# Side-chain edits to a minibinder against a bacterial YHS domain protein

The target was a YHS domain protein from bacteria.

Target sequence: MLTKRQFLIGTATALATAPLAAPALAAEPPVFSDRGAAIRGYDPVAYFTLGEPTEGSDAFTHDWNGVTWRFASDAHRAAFAADPVAYAPQFGGYCAWAVAEGYTASTIPEAWRIVDGKLYMNFSRRVQRRWERDIPGNIARGNANWPQVLA

Starting binder sequence: QLSAEEERRLYAELDREVFRQFFRQISRRKREREGVPNADSPALDAITDAELEADAAANPNAEEEDAEDAKYYFVPR

All structures and binding effects described here were predicted by computation, and none was measured.

## Val18Lys

Val18Lys, in the binder's first helix, was predicted to be neutral. Valine had rested against target Leu15 and Phe123. In a shifted pose, lysine kept only the Phe123 contact, perhaps because the hydrocarbon part of its side chain could partly stand in for valine. The edit was not kept.

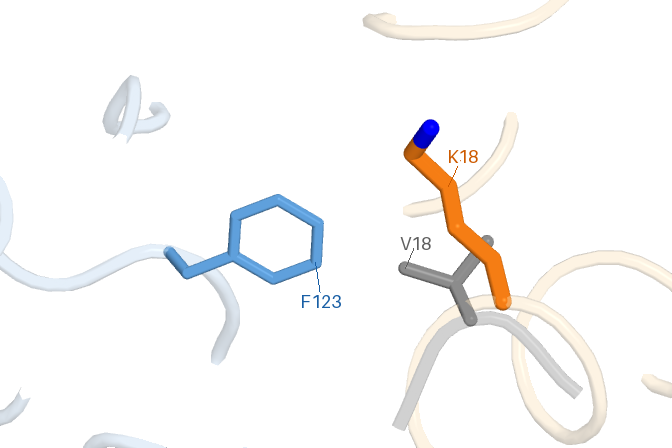
Val18Lys beside target Phe123, with the old binder laid onto the new pose, the old side chain gray, the new one orange and the target blue. The close-ups each come from a single predicted structure, whose polar contacts are dashed; the discussion ignores those that don't recur across predictions.

## Gln25Met

The Gln25Met mutant was predicted to be tolerated, without gain. This first-helix glutamine had leaned on target Leu20, whereas methionine only grazed target Tyr103. The more hydrophobic side chain apparently found little to bury itself against, and glutamine stayed.

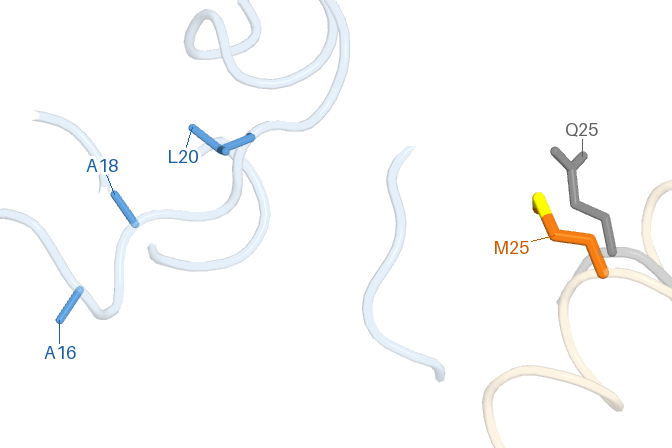
Gln25Met with target Ala16, Ala18 and Leu20.

## Asp66Met/Tyr72His

In the third helix, Asp66Met/Tyr72His had a neutral predicted effect. Methionine traded the aspartate's salt bridges to target Arg126 and Arg129 for packing against Arg125 and Arg126. Histidine, a polar aromatic like tyrosine, preserved the contacts with target Ile108 and Pro109 and the hydrogen bond to Glu110. Neither edit was carried forward.

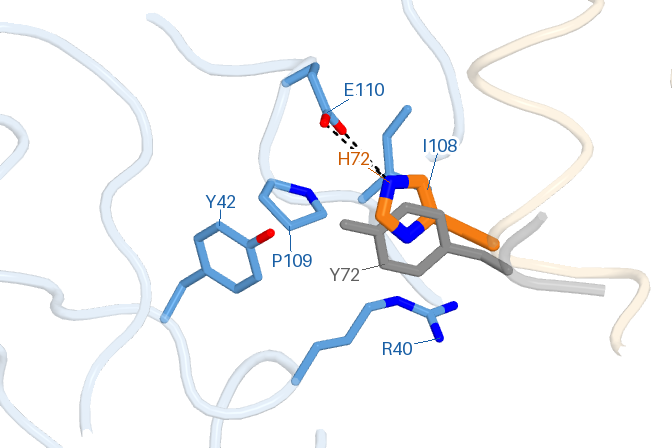
Tyr72His among target Arg40, Tyr42, Ile108, Pro109 and Glu110.

## Asp55Leu/Asp69Glu

Asp55Leu/Asp69Glu was predicted to be severely damaging and was discarded. In the binder's second helix, Asp55 had formed salt bridges with target Arg126 and Arg129; in its third, Asp69 had held both the side chain and backbone of target Arg125. The mutant could not be placed reliably on the target, so there were no new contacts to interpret, and neither edit could be singled out.

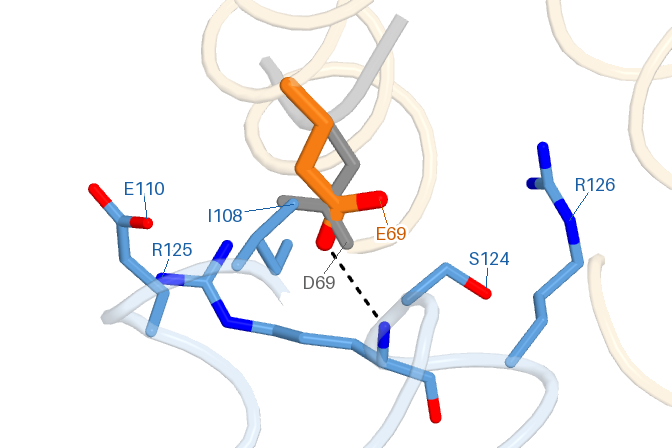
Asp69Glu with target Ile108, Glu110, Ser124, Arg125 and Arg126.

## Leu10Pro/Asp69Ser

The prediction for Leu10Pro/Asp69Ser was deleterious, and the pair was dropped. Proline lost the leucine's contact with target Leu8, while serine, in a shifted pose, merely brushed target Ile108, Ser124 and Arg125. Losing the aspartate's salt bridge could explain the result, but so could a proline disturbing the binder's first helix.

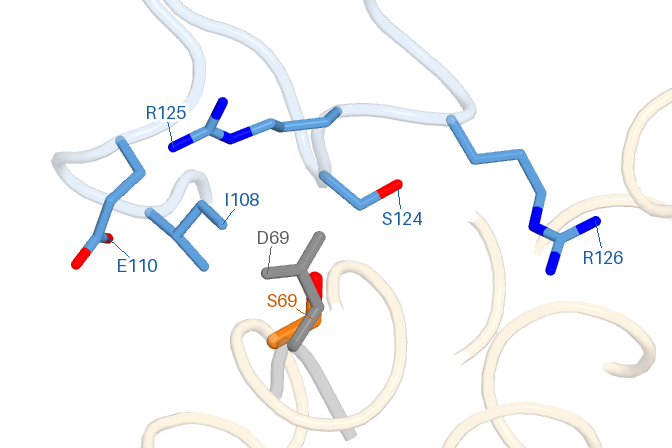
Asp69Ser near target Ile108, Ser124 and Arg125.

## Asp55Leu/Glu65Asp

Combining Asp55Leu with Glu65Asp was predicted to be strongly deleterious. Binder Glu65, in the third helix, had lain along target Arg125 and paired with Arg129, but the mutant had no dependable binding mode and was set aside. Both mutants carrying Asp55Leu had now fared very poorly, suggesting that the target's arginines needed an acid there, although that edit was never tested alone.

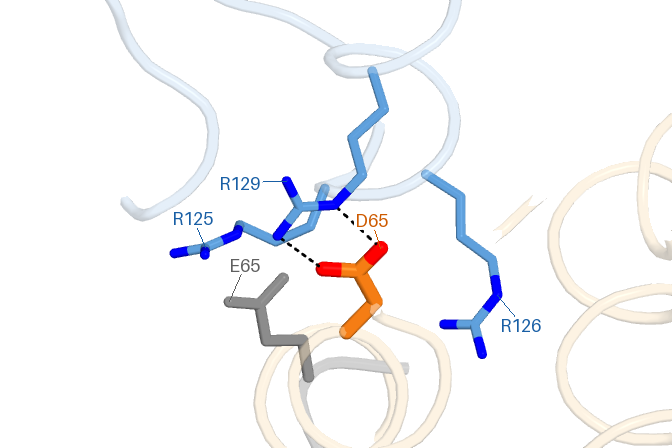
Glu65Asp with target Arg125, Arg126 and Arg129.

## Glu7Gln/Arg29Ile

Glu7Gln/Arg29Ile, both in the first helix, was predicted to be tolerated. The uncharged glutamine gave up a salt bridge to target Lys4, and isoleucine took over the arginine's packing against target Tyr103. The bridge therefore seemed dispensable, and the tyrosine ring seemed to accept either neighbor. With nothing gained, the pair was not retained.

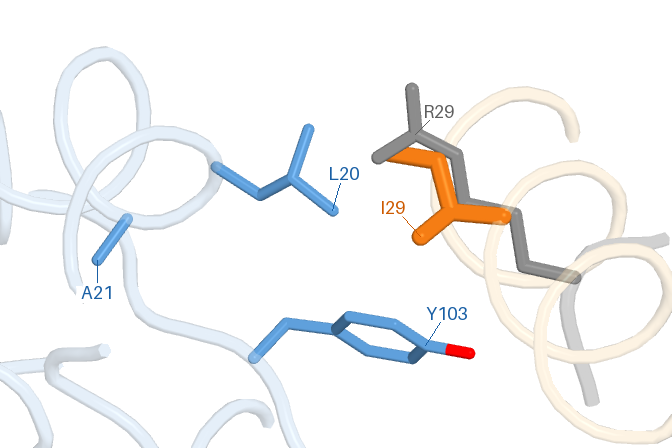
Arg29Ile beside target Leu20, Ala21 and Tyr103.

## Glu17Leu/Glu51Ala

A neutral outcome was computed for Glu17Leu/Glu51Ala, which was not adopted. Binder position 17 had no lasting contact with either side chain. In the second helix, alanine removed the glutamate's salt bridges to target Arg130 and Arg133. As the pose shifted, binder Asp55 left target Arg126 and picked up those same arginines, which may have compensated.

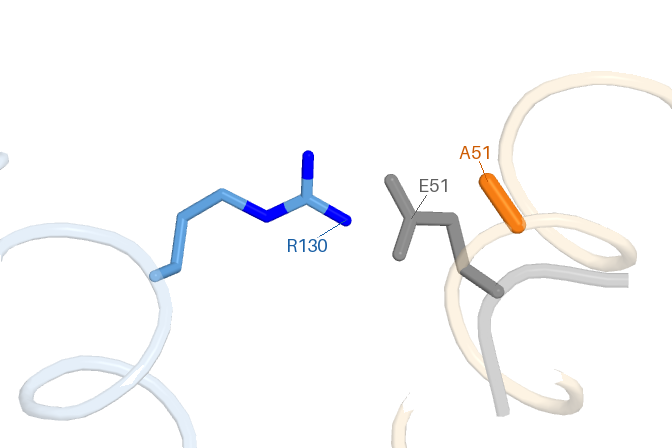
Glu51Ala near target Arg130, with the old binder laid onto the new pose.

## Glu51Asn

On its own, Glu51Asn was predicted to be neutral. Asparagine only skimmed target Arg130, and the glutamate's salt bridges were gone. Together with the alanine mutant, this suggested that the binder could spare the charge at position 51, even though it faced arginines. The starting sequence remained the best design so far.

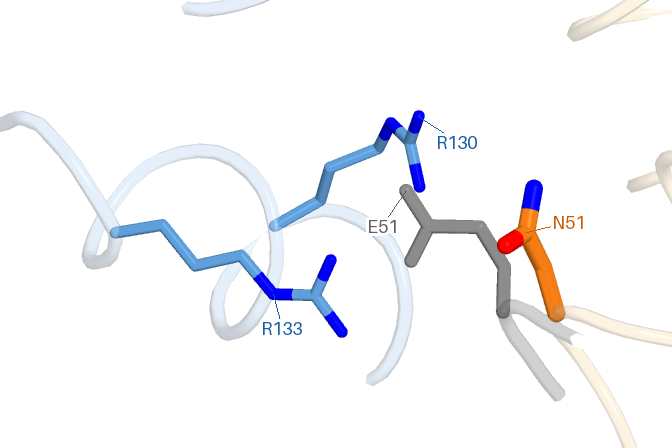
Glu51Asn with target Arg130 and Arg133.

## Glu7Tyr/Tyr11Trp

Glu7Tyr/Tyr11Trp was tolerated in the prediction but brought no advantage and was not kept. The salt bridge to target Lys4 disappeared again, and neither new ring settled against the target. Aromatic bulk this early in the binder's first helix apparently had little to engage.

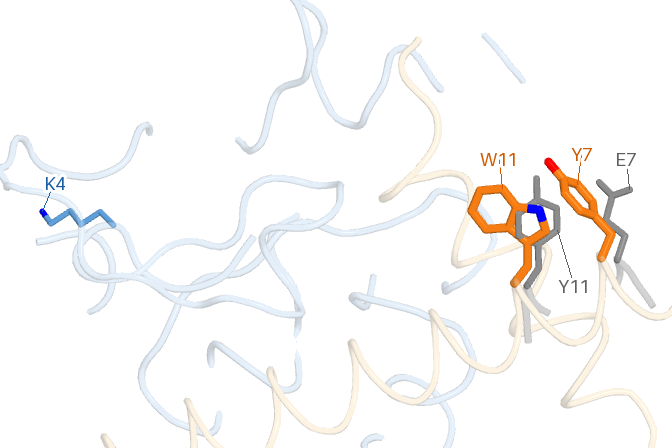
Glu7Tyr and Tyr11Trp with target Lys4.

## Arg16Pro/Phe22Asp

The Arg16Pro/Phe22Asp mutant was predicted to be damaging and was rejected. Binder Phe22 had nestled against target Trp97 and Ala105, while binder Arg16 had sat near the like charge of target Arg126. Neither replacement held a contact, and the binder adopted a different pose. A carboxylate is a poor match for a nonpolar surface, and proline tends to break helices, so either edit could have been responsible.

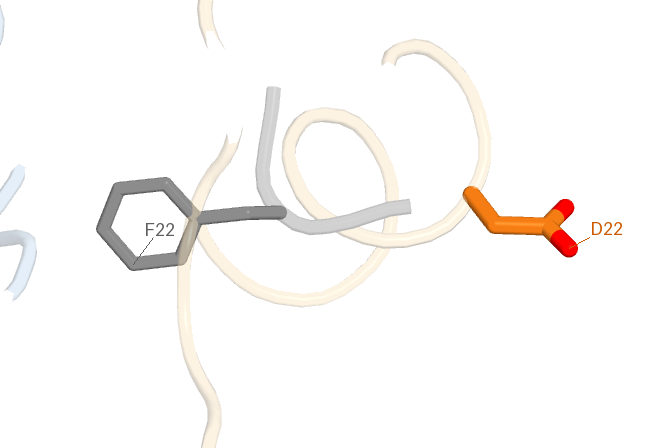
Phe22Asp, with the old binder laid onto the new pose and no target residue close enough to draw.

## Phe74Val

Near the end of the third helix, Phe74Val was predicted to be neutral. The smaller valine no longer reached target Phe7, which suggested that this peripheral aromatic contact contributed little. Phenylalanine was left in place.

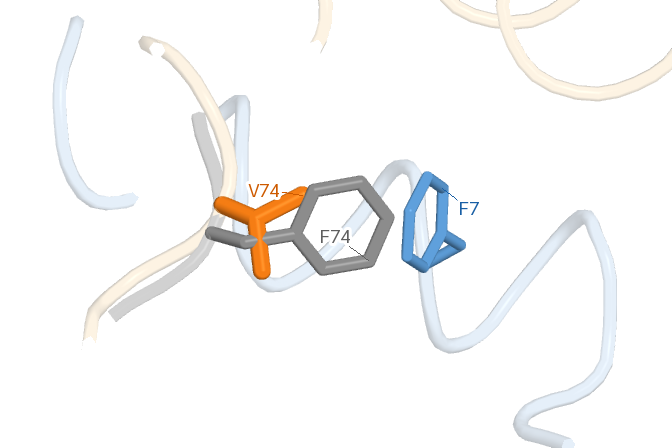
Phe74Val with target Phe7.

## Asp69Trp

Asp69Trp alone was predicted to be deleterious and was not carried forward. In a shifted pose, tryptophan lay against target Ile108, Phe123 and Ser124 and hydrogen-bonded to the Phe123 backbone. It gave up, however, the aspartate's salt bridge and backbone hydrogen bond with target Arg125. The added packing apparently could not replace the specific polar grip of a short carboxylate.

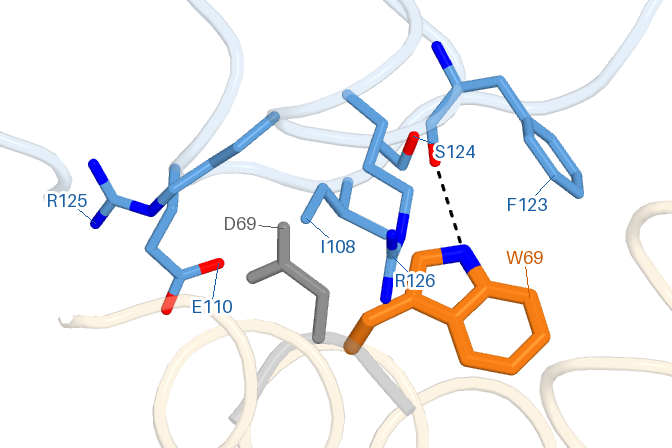
Asp69Trp among target Ile108, Phe123, Ser124 and Arg125.

## Phe19Asn

Phe19Asn, in the first helix, was predicted to be highly beneficial, and this mutant became the best design so far. Phenylalanine had pressed against target Arg126 and Val127. Asparagine stayed in touch with Arg126 and added a hydrogen bond to target Ser124.

The pose shifted, bringing binder Phe22 onto target Phe123 and binder Phe23 onto target Arg126 and Val127, while some salt bridges elsewhere were lost. A plausible reading is that the small amide satisfied a polar group and also left room for the neighboring rings to seat more closely.

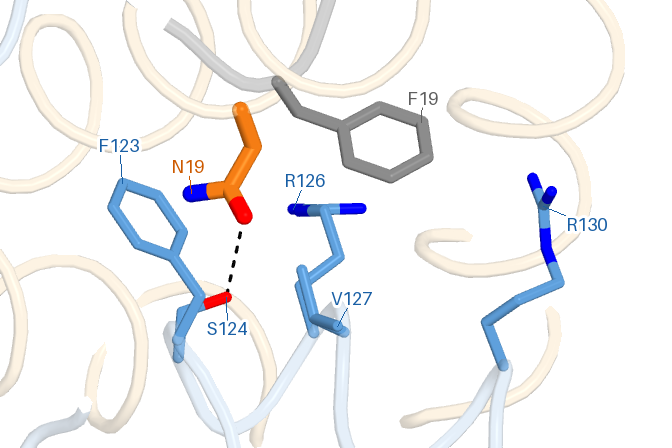
Phe19Asn with target Phe123, Ser124, Arg126, Val127 and Arg130.

## Ala62Ile

Added to the Phe19Asn design, Ala62Ile was predicted to be advantageous and was kept. This third-helix alanine had scarcely reached target Arg129, whereas isoleucine rested against target Arg126. An arginine has a hydrocarbon stem beneath its charged tip, which probably suited the larger nonpolar side chain.

The pose also adjusted. Binder Gln25 gained a hydrogen bond to target Tyr103, and binder Arg33 and Asp55 took over salt bridges to target Glu101 and Arg130, respectively, so the benefit may not have been purely local.

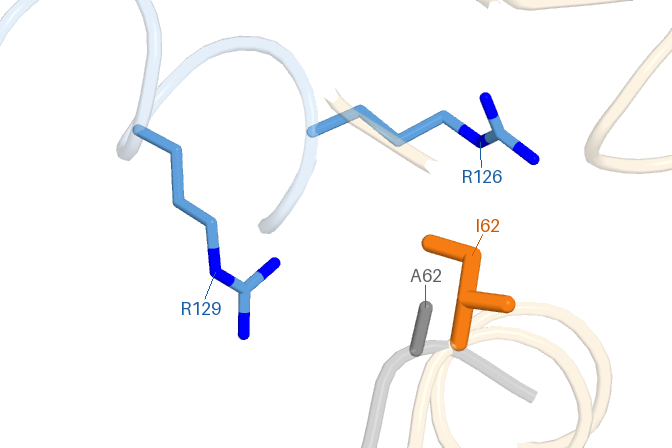
Ala62Ile beside target Arg126 and Arg129.

## Asp69Ala/Tyr72Arg

Against the best design so far, Asp69Ala/Tyr72Arg was predicted to be damaging and was dropped. Alanine lost the aspartate's polar bonds to target Arg125. Arginine formed a salt bridge with target Glu110 but forfeited the tyrosine's packing across target Arg40, Ile108 and Pro109. The shifted binder gained first-helix contacts near the target's N-terminus, evidently too little to compensate. The result fitted the earlier losses at binder position 69, though either edit could have contributed.

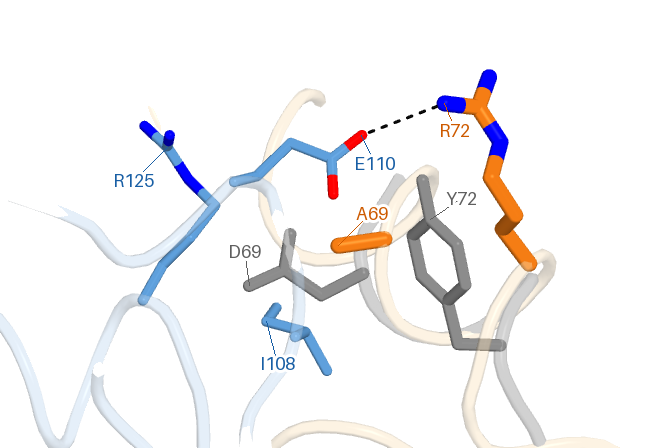
Asp69Ala and Tyr72Arg with target Ile108, Glu110 and Arg125, the old binder laid onto the new pose.

## Asp15Met/Asp55Glu

A beneficial effect was predicted for Asp15Met/Asp55Glu, and both edits joined the best design so far. In the first helix, methionine exchanged a glancing contact with target Arg126 for equally light ones with Phe123 and Ser124. Glutamate kept the salt bridges that binder Asp55 had been making to target Arg130 and Arg133, and also lay against Arg133. Retaining the charge with a longer reach may have helped, but the two edits were not tested separately.

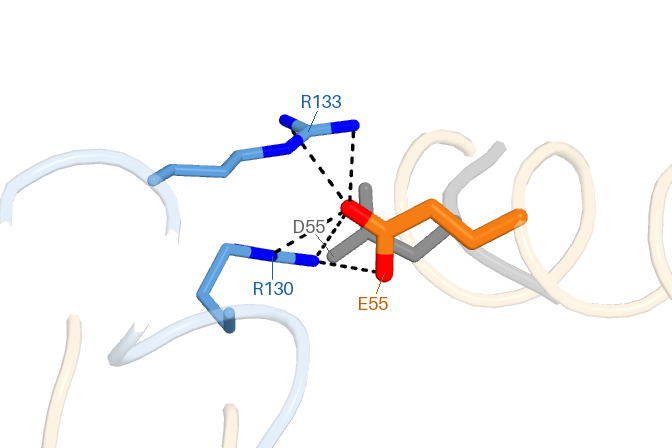
Asp55Glu with target Arg130 and Arg133.

## Ile26Met

Ile26Met was predicted to be neutral and was not adopted. Like the first-helix isoleucine it replaced, methionine fitted against target Trp97, Glu101 and Tyr103. It also reached target Ala98, while binder Lys30 lost its contact with target Glu101. The site seemed to accept either hydrophobic side chain.

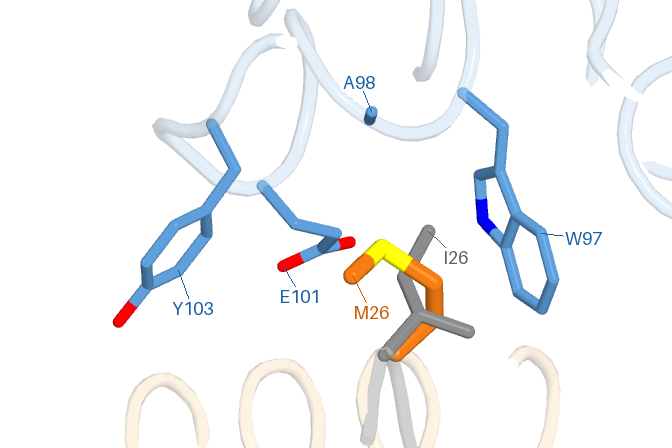
Ile26Met among target Trp97, Ala98, Glu101 and Tyr103.

## Arg77Glu

At the binder's C-terminus, Arg77Glu was predicted to be tolerated, with no improvement, and was not kept. Arginine had touched target Arg35 while sitting near the positive charges of both Arg35 and Arg40. Glutamate removed that potential repulsion but formed no stable contact, perhaps because the chain end was too mobile to hold a salt bridge.

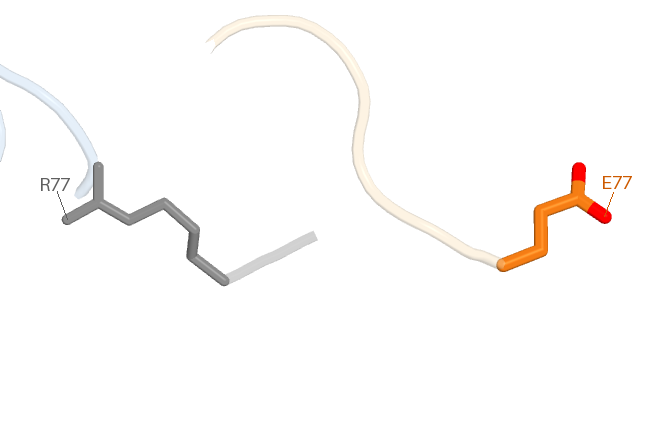
Arg77Glu, with the old binder laid onto the new pose and no target residue near enough to draw.

## Phe19Asn/Ala62Ile/Asp15Met/Asp55Glu

The best design overall carried these four edits. Together they were predicted to be strongly advantageous relative to the start, and the interface was modelled with confidence.

Final binder sequence: QLSAEEERRLYAELMREVNRQFFRQISRRKREREGVPNADSPALDAITDAELEAEAAANPNIEEEDAEDAKYYFVPR

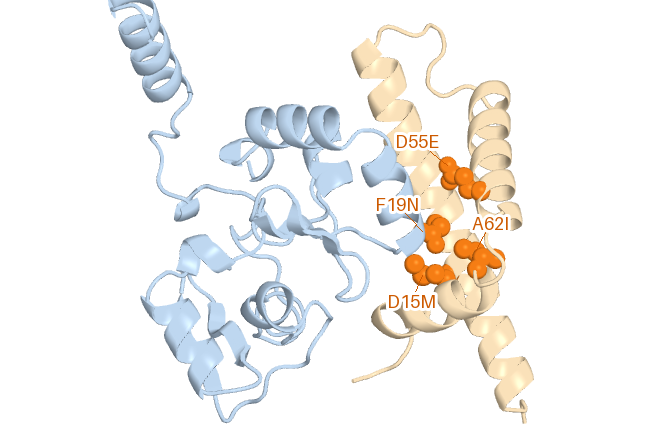
The whole final complex, with the target pale blue, the binder pale orange and the side chains that differ from the start as orange spheres.

## What this target wants from a binder

The predictions favored a first helix presenting hydrophobic side chains, Phe22, Phe23 and isoleucine or methionine at 26, to the target surface around Trp97, Tyr103, Phe123 and Val127. Beside them, at binder position 19, they much preferred a small asparagine hydrogen-bonded to target Ser124 over a bulky phenylalanine.

Facing the target's arginine-rich helix, they favored well-placed acids: binder Asp69 gripping target Arg125, and a carboxylate at binder position 55, where glutamate did best in company with Met15. They also favored binder Ile62 against target Arg126, and accepted either tyrosine or histidine at binder position 72 over target Ile108 and Pro109.

The changes to avoid, on these predictions, were replacing binder Asp69 and, with less certainty because they came only in pairs, leucine at 55, aspartate at 22, arginine at 72 and prolines in the first helix. Not every salt bridge appeared to matter: the binder's acids at 7, 51 and 66 could be replaced with little predicted effect, as could its residues at 74 and 77.